# Fitting a nanobody to acetolactate synthase

The site in question, on acetolactate synthase from Paracoccaceae, poses a mixed chemical problem. Its strands and loops present aromatic rings alongside arginine, glutamate and polar amides, so a binder must cover greasy surface while finding partners for the charged and polar groups next to it. All the structures here, and every verdict on binding, come from computation and not from measurement.

Target sequence: MAVPSGQAVSLQDVIWNVPGPEGMTLRFRFLAPGIAPGGGVDFDTASADMQHLCDSFALPRIAAQGPHPEQVIISMSDVAVAFGEAAPEATQYFEAFRIEDGACIWEIY

Starting nanobody: QVQLQESGGGLVQPGGSLRLSCAASGSTISGYRVGWYRQPPGKQREWVATISTKGRTRYADSVKGRFAISRDNAKNTVYLQMNDLKPEDTAVYYCNADNPFSDSWGQGTQVTVSS

Here is the predicted structure of the unmutated complex.
């Protein structure tokens, strides 16, 4: 899918922290090989891509579902890592957002 | 991996107070966001409160003004102070510690609010 940096990005999975409308956090987990050491995509570049992914990918899918999460997490990993597994050799970045007035507003995690 | 143990639940009359503790072991809690969730009888688990790694707190509307979450990183523990308890607060309370890539849950502690 297209992001501002032009790097390759694909969706790994989407995870709610608890089921139903009382869920707090919705995680969109992406693969982005370009963030690996020497891959040319640093955190600042990836951060702009993650903002775009929240606005263009996550928001439309959340709006289609009705109730909004309290927080959206967009994450990138250079290799696939199962949720909950330690991955000391993987490069992983994330940003957190709240949804306000139909937009993803960055917030500290 | 961080391991969590809740304590402090019990039977209390409406209007009463309890303080729940979530003690962490196996890793420091300081790197984790911590939340309290509850599961009322016959219902799904629902979010109650969250405290960020930097101490920012957020609450579900049903508990705002009555509950307070806090963290003590030196004791590796997170607390939920519950005041003005109501029968609808009856539930098993769970703590959850997460980072963006993982989470861990405690076993739960029962809170019963009954006259």
């Amino acid at each position: 899918m297209a992001v501002p940096s032009g790097q390759a990005v694909s969706l790994q999975d989407v995870i709610w922290n608890v089921p139903g409308p009382e869920g707090m956090t919705l995680r969109f987990r992406f693969l982005a090989p370009g963030i690996a050491p020497g891959g040319g995509v640093d955190f600042d570049t990836a951060s702009a891509d993650m903002q775009h992914l929240c606005d263009s990918f996550a928001l439309p899918r959340i709006a289609a579902q009705g109730p909004h999460p309290e927080q959206v997490i967009i994450s990138m990993s250079d290799v696939a890592v199962a949720f909950g597994e330690a991955a000391p050799e993987a490069t992983q970045y994330f940003e957190a957002f709240r949804i306000e007035d139909g937009a993803c507003i960055w917030e500290i995690y | 991996q961080v391991q969590l143990q809740e304590s402090g639940g019990g039977l209390v009359q409406p209007g009463g107070s309890l303080r729940l503790s979530c003690a962490a072991s196996g890793s420091t809690i300081s790197g984790y966001r911590v939340g309290w969730y509850r599961q009322p009888p016959g219902k799904q688990r629902e979010w109650v409160a969250t405290i960020s790694t930097k101490g920012r707190t957020r609450y579900a509307d049903s508990v705002k003004g009555r509950f307070a979450i806090s963290r003590d990183n030196a004791k590796n523990t997170v607390y939920l102070q519950m005041n003005d308890l109501k029968p609808e607060d009856t539930a098993v309370y769970y703590c959850n510690a997460d980072n963006p890539f993982s989470d861990s849950w405690g076993q739960g502690t029962q809170v019963t609010v009954s006259s």

Residues are numbered sequentially along each chain, not by an antibody scheme. Each variant carries one mutation in the nanobody and is compared with the current lead, initially the starting design.

## 1. R33→Y

Q: In CDR1, R33 hydrogen-bonds to target T25 and Q71, rests against Y109 and lies near the like-charged R27. What does R33→Y do?

A: It is expected to hurt, and the variant has no reliable modelled position on the target. Tyrosine removes the positive charge, but its stiff ring may fit poorly where a flexible chain reached polar partners.

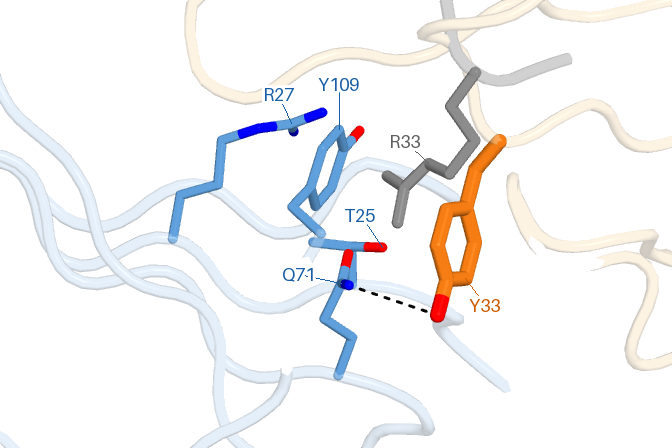
R33→Y beside target T25, R27, Q71 and Y109, with the old side chain gray, the new one orange and target residues blue. In every panel, a dashed line is a polar contact in that particular model; the text follows the consensus of the predictions, so the two can differ.

## 2. D98→E

Q: D98, in CDR3, forms a salt bridge with target R27 and a hydrogen bond to Y109. How does the longer acid of D98→E fare?

A: This is a predicted gain, and the variant becomes the current lead. E98 keeps the salt bridge, adds a hydrogen bond to target T25 and makes a backbone hydrogen bond to Y109. The extra methylene probably lets the carboxylate reach its partners more easily.

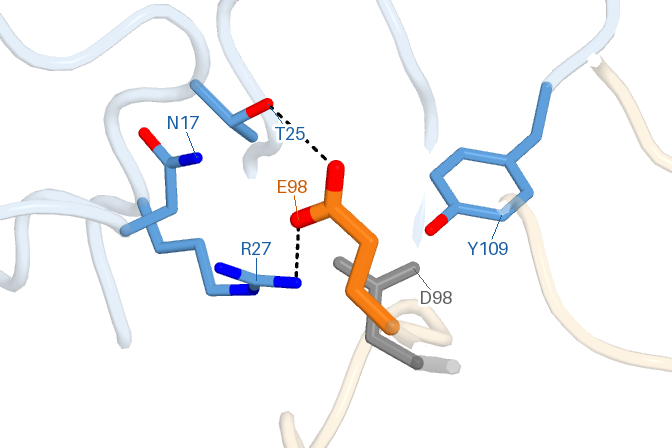
D98→E with target N17, T25, R27 and Y109.

## 3. P100→L

Q: P100, in CDR3, lies against target F94 and Y109 and makes a backbone hydrogen bond to R27. What comes of P100→L?

A: A large predicted loss follows, with no dependable binding arrangement. Leucine is hydrophobic too, but lacks the ring that restrains proline's backbone and may hold this loop in shape.

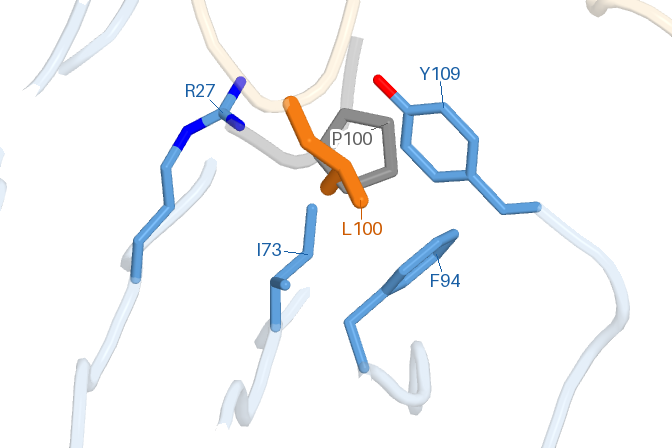
P100→L among target R27, I73, F94 and Y109.

## 4. K54→L

Q: K54, in CDR2, touches target I108 in the starting design but has no consistent partner in the current lead. Does K54→L matter?

A: It is expected to hurt badly, and the nanobody's placement becomes uncertain. The contacts do not explain why.

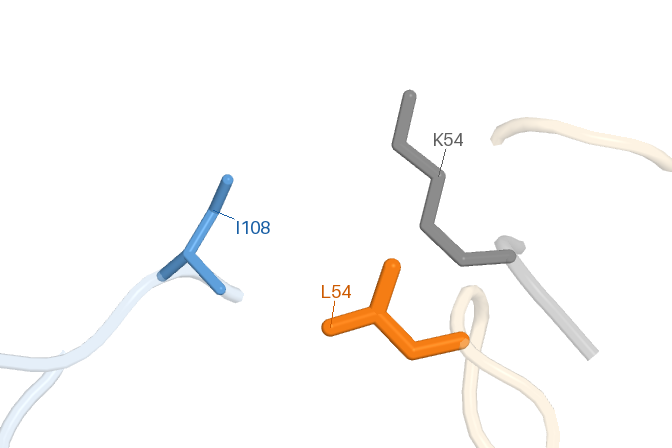
K54→L near target I108.

## 5. S102→D

Q: S102, in CDR3, sits against target G84. What happens with S102→D?

A: The predicted loss is large, and no convincing complex emerges. A bigger, charged group may be hard to accommodate so close to the target's backbone.

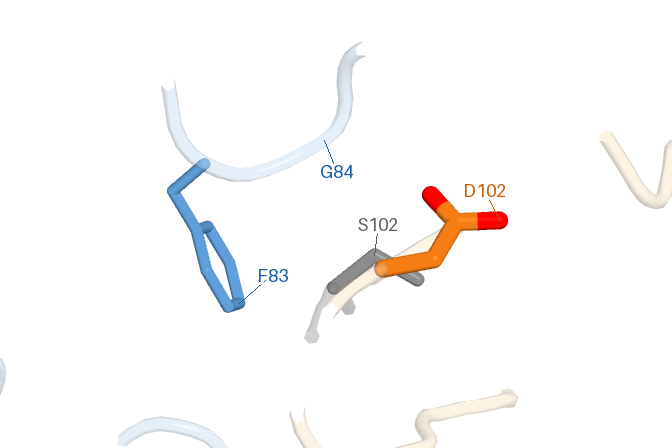
S102→D beside target F83 and G84.

## 6. E98→Y

Q: E98 pairs with target R27 and hydrogen-bonds to T25 and, through backbone, to Y109. How does E98→Y compare?

A: Tyrosine is expected to hurt greatly, leaving the docking unresolved. It cannot form the salt bridge that both aspartate and glutamate make, and its bulk may add to the problem.

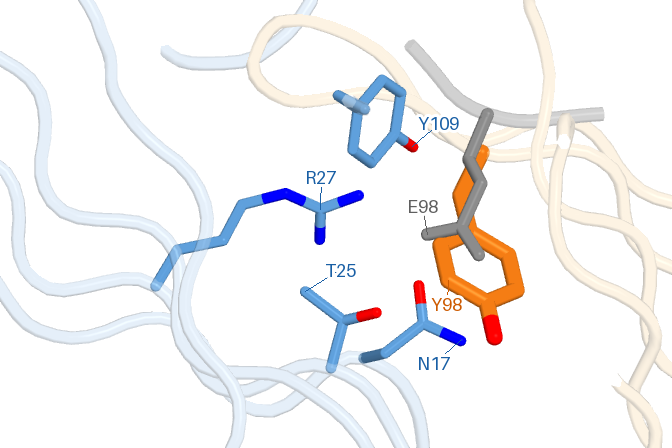
E98→Y with target N17, T25, R27 and Y109.

## 7. D103→N

Q: D103, in CDR3, leans on target F83. What is the effect of D103→N, which keeps the size and drops the charge?

A: The result is a predicted loss, without a trustworthy binding geometry. Since the shape hardly changes, the carboxylate itself may matter, although the contact with target F83 does not show why.

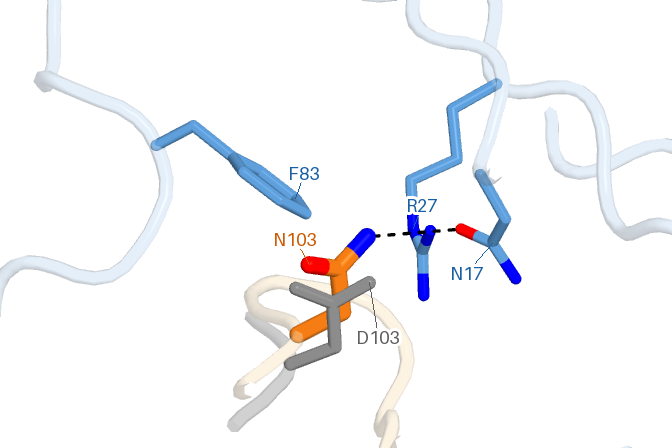
D103→N near target N17, R27 and F83.

## 8. D103→S

Q: With D103 still against target F83, what does the smaller side chain of D103→S bring?

A: It brings a large predicted loss and another uncertain placement. Serine gives up both the charge and some of the bulk that meets target F83, which may be why it fares worse than asparagine.

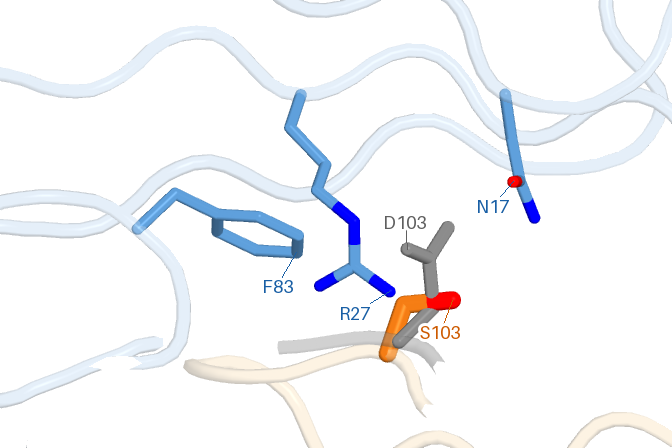
D103→S near target N17, R27 and F83.

## 9. F101→H

Q: F101, in CDR3, nestles against target Q92 and F94, and its backbone hydrogen-bonds to that of G84. How does F101→H perform?

A: Histidine is expected to hurt severely, and the model settles on no clear complex. Its smaller, more polar ring is probably a poor substitute for phenyl beside target F94.

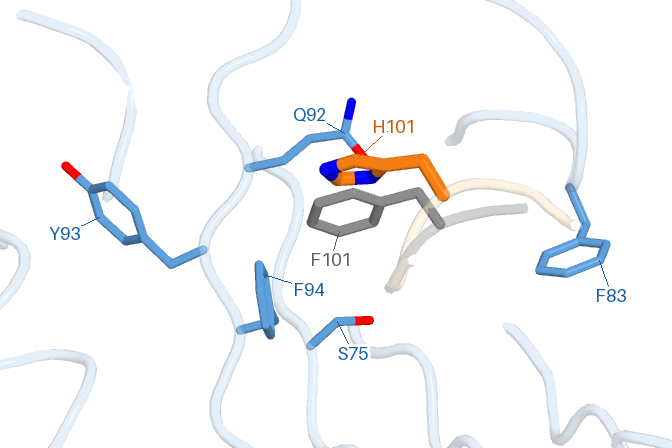
F101→H among target S75, F83, Q92, Y93 and F94.

## 10. P100→Y

Q: P100 touches two aromatic target residues, F94 and Y109, and bonds through backbone to R27. What does P100→Y make of that setting?

A: The variant takes a large predicted loss and cannot be placed with confidence. Like leucine, tyrosine adds bulk and frees the backbone, either of which could disturb the fit.

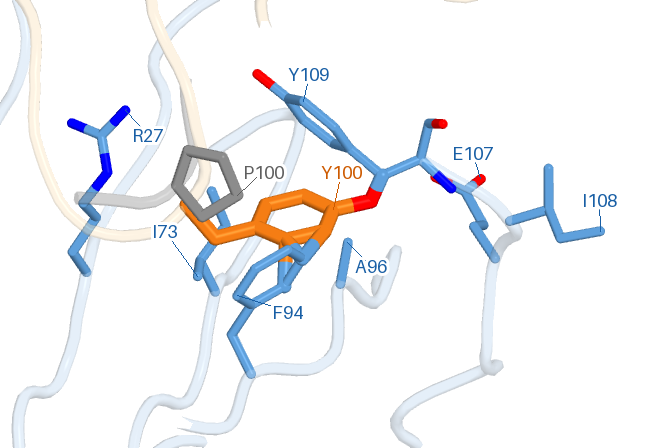
P100→Y with target R27, I73, F94 and Y109 among the surrounding residues.

## 11. N99→T

Q: N99, in CDR3, makes a backbone hydrogen bond to target R27. Where does N99→T leave the design?

A: It is expected to help, and the current lead now carries E98 and T99. The bond to target R27 stays and a backbone bond to Y109 appears, while nanobody R58 loses its salt bridge with target E70. Because the new bond involves backbone, β-branched threonine probably acts by steering the loop's shape.

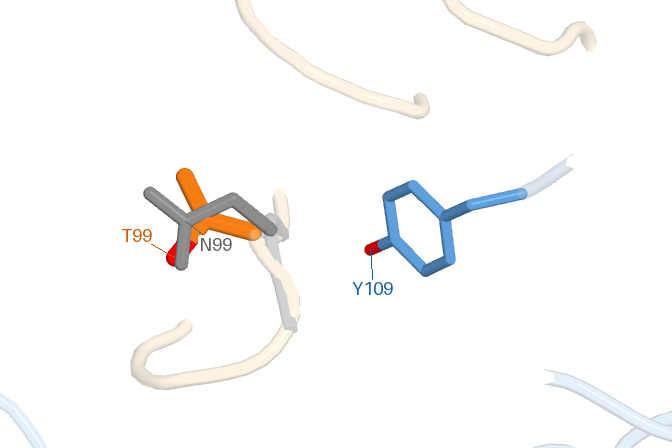
N99→T beside target Y109.

## 12. R33→Q

Q: In the current lead, R33 hydrogen-bonds to target Q71 and lies against both Q71 and Y109. What follows from R33→Q?

A: A predicted gain adds Q33 to the current lead. Glutamine keeps the hydrogen bond to target Q71 and the contact with Y109, though nanobody S102 eases away from target G84. Shedding a positive charge near target R27 may contribute, but tyrosine did that too, so a slim, flexible polar chain seems important as well.

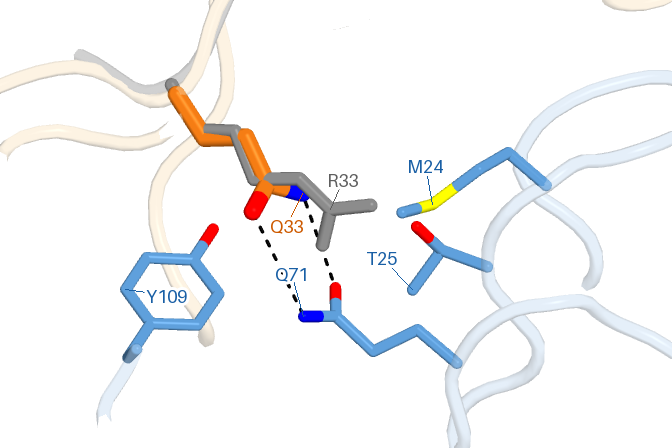
R33→Q with target M24, T25, Q71 and Y109.

## 13. F101→W

Q: F101 still meets target Q92 and F94 and pairs with the backbone of G84. What does the larger ring of F101→W do?

A: The mutation is expected to hurt. W101 keeps those contacts and also reaches target S75 and Y93, so touching more surface is not enough. Together with the histidine result, this suggests a space best matched by phenylalanine.

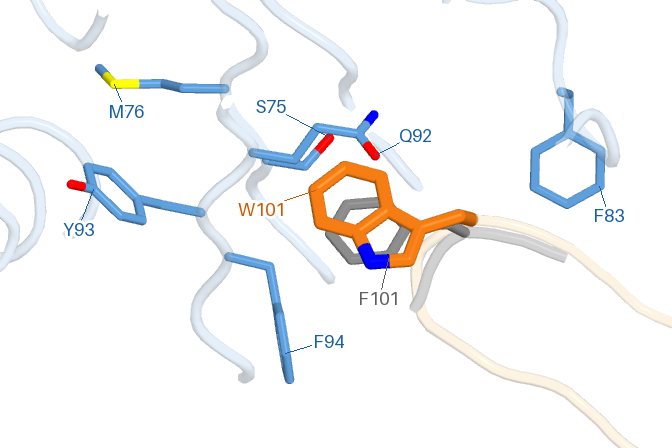
F101→W among target S75, M76, F83, Q92, Y93 and F94.

## 14. S102→G

Q: S102 now only grazes target R27, F83 and G84. What if S102→G removes its side chain?

A: That gives a predicted loss, although G102 brushes the same residues. The contacts offer no explanation, but glycine may leave the loop too flexible.

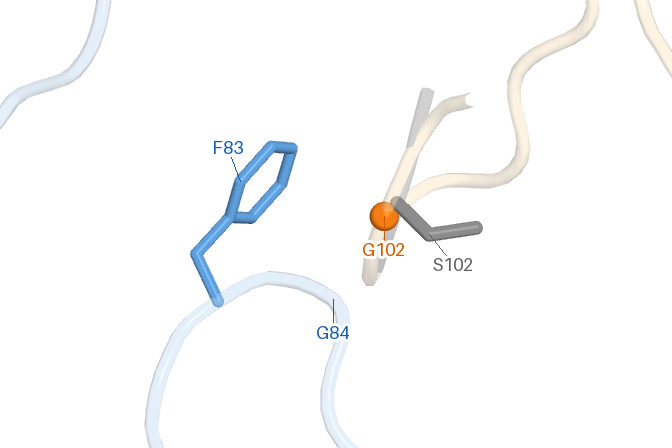
S102→G beside target F83 and G84.

## 15. S102→Y

Q: Given how lightly S102 touches target R27, F83 and G84, how does S102→Y fare?

A: Here the predicted loss is large, even though Y102 makes firmer contact with target G84. With aspartate and glycine also behind serine, the position seems to suit a small, neutral side chain.

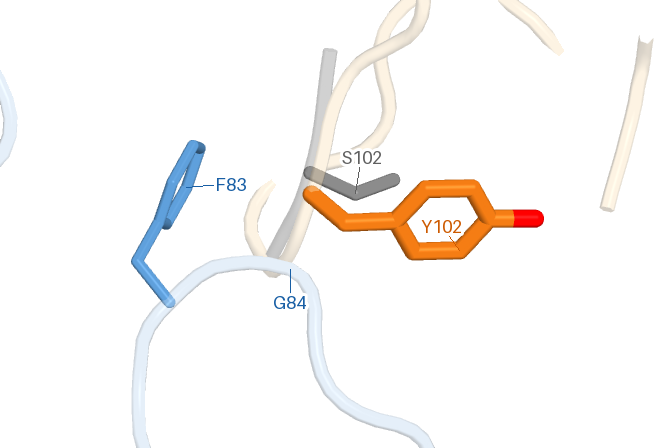
S102→Y beside target F83 and G84.

## 16. P100→I

Q: P100 retains its backbone bond to target R27 and its place against F94 and Y109. What does the β-branched residue of P100→I do?

A: Isoleucine is expected to hurt considerably, and no credible complex results. Branching restricts the backbone, but apparently cannot reproduce proline's geometry or compactness.

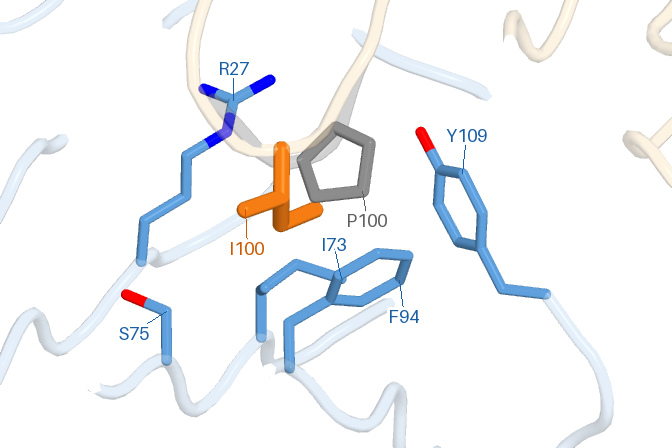
P100→I among target R27, I73, S75, F94 and Y109.

## 17. D103→R

Q: D103 remains against target F83. What comes of reversing its charge with D103→R?

A: The outcome is a large predicted loss, with the binding mode left undefined. Arginine may be repelled by nearby target R27. All three replacements here remove the negative charge, which suggests that it contributes even without a modelled salt bridge.

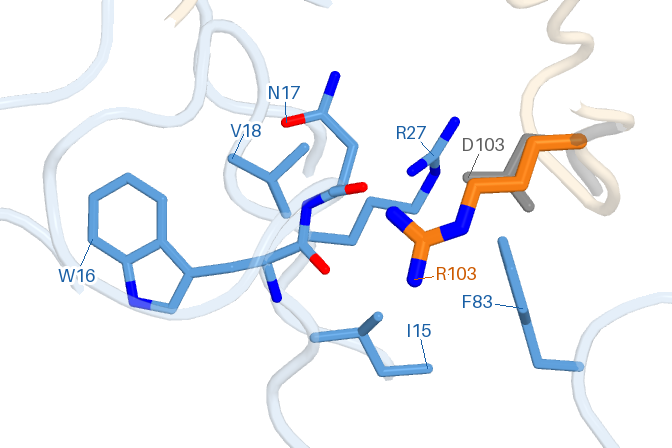
D103→R laid onto the earlier design's pose, with target N17, V18, R27 and F83 among the residues drawn.

## 18. P100→L

Q: P100 has the same target partners, R27, F94 and Y109, but the current lead has acquired T99 and Q33 since leucine was first tried. How does P100→L behave in this background?

A: It is again expected to hurt badly, with no secure placement. The likely need for proline's compact, rigid ring persists despite the other mutations.

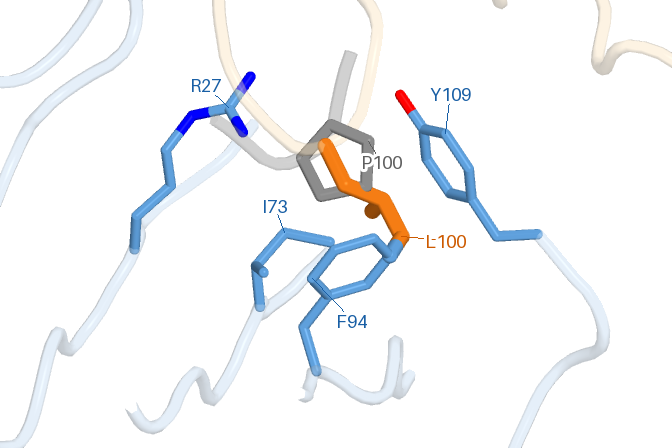
P100→L among target R27, I73, F94 and Y109.

## The resulting design

The best design overall is variant 12, combining D98→E, N99→T and R33→Q. It shows a large predicted gain over the start, though confidence in its modelled interface is only moderate.

Final nanobody: QVQLQESGGGLVQPGGSLRLSCAASGSTISGYQVGWYRQPPGKQREWVATISTKGRTRYADSVKGRFAISRDNAKNTVYLQMNDLKPEDTAVYYCNAETPFSDSWGQGTQVTVSS

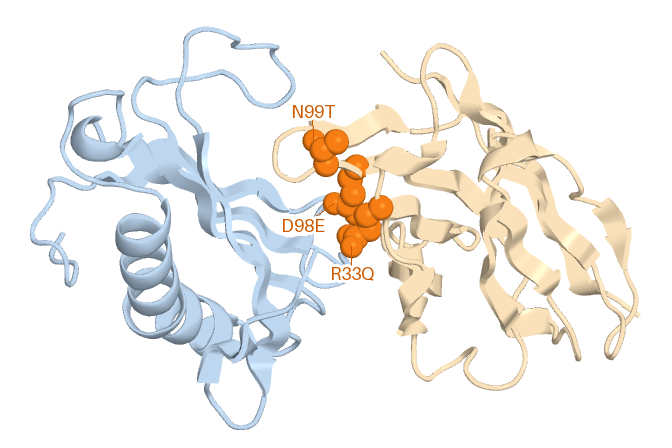
The whole final complex, with the target pale blue, the nanobody pale orange and the side chains that differ from the start as orange spheres.

## What this target wants

The predictions favor a CDR3 that meets target R27 with both charge and backbone. That means an acid at nanobody position 98, preferably glutamate, followed by threonine at 99 and proline at 100, which both make backbone bonds to that arginine. Nanobody P100 and F101 together cover target F94, with the proline also touching Y109 and the phenylalanine reaching Q92 and G84. Serine is favored at 102, aspartate at 103 beside target F83, and neutral, flexible glutamine at 33 as a partner for target Q71.

Positions that were never varied complete the modelled interface. Nanobody Y37, R45, W47, T50 and W105 cover target V18 and M24 between them, while nanobody R58 forms a salt bridge with target E107.

The predictions argue against replacing P100, resizing the ring at 101, removing the acid at 98 or 103, and putting tyrosine at 33 or 102. They also favor keeping K54 and S102, whose importance their sparse contacts would not reveal.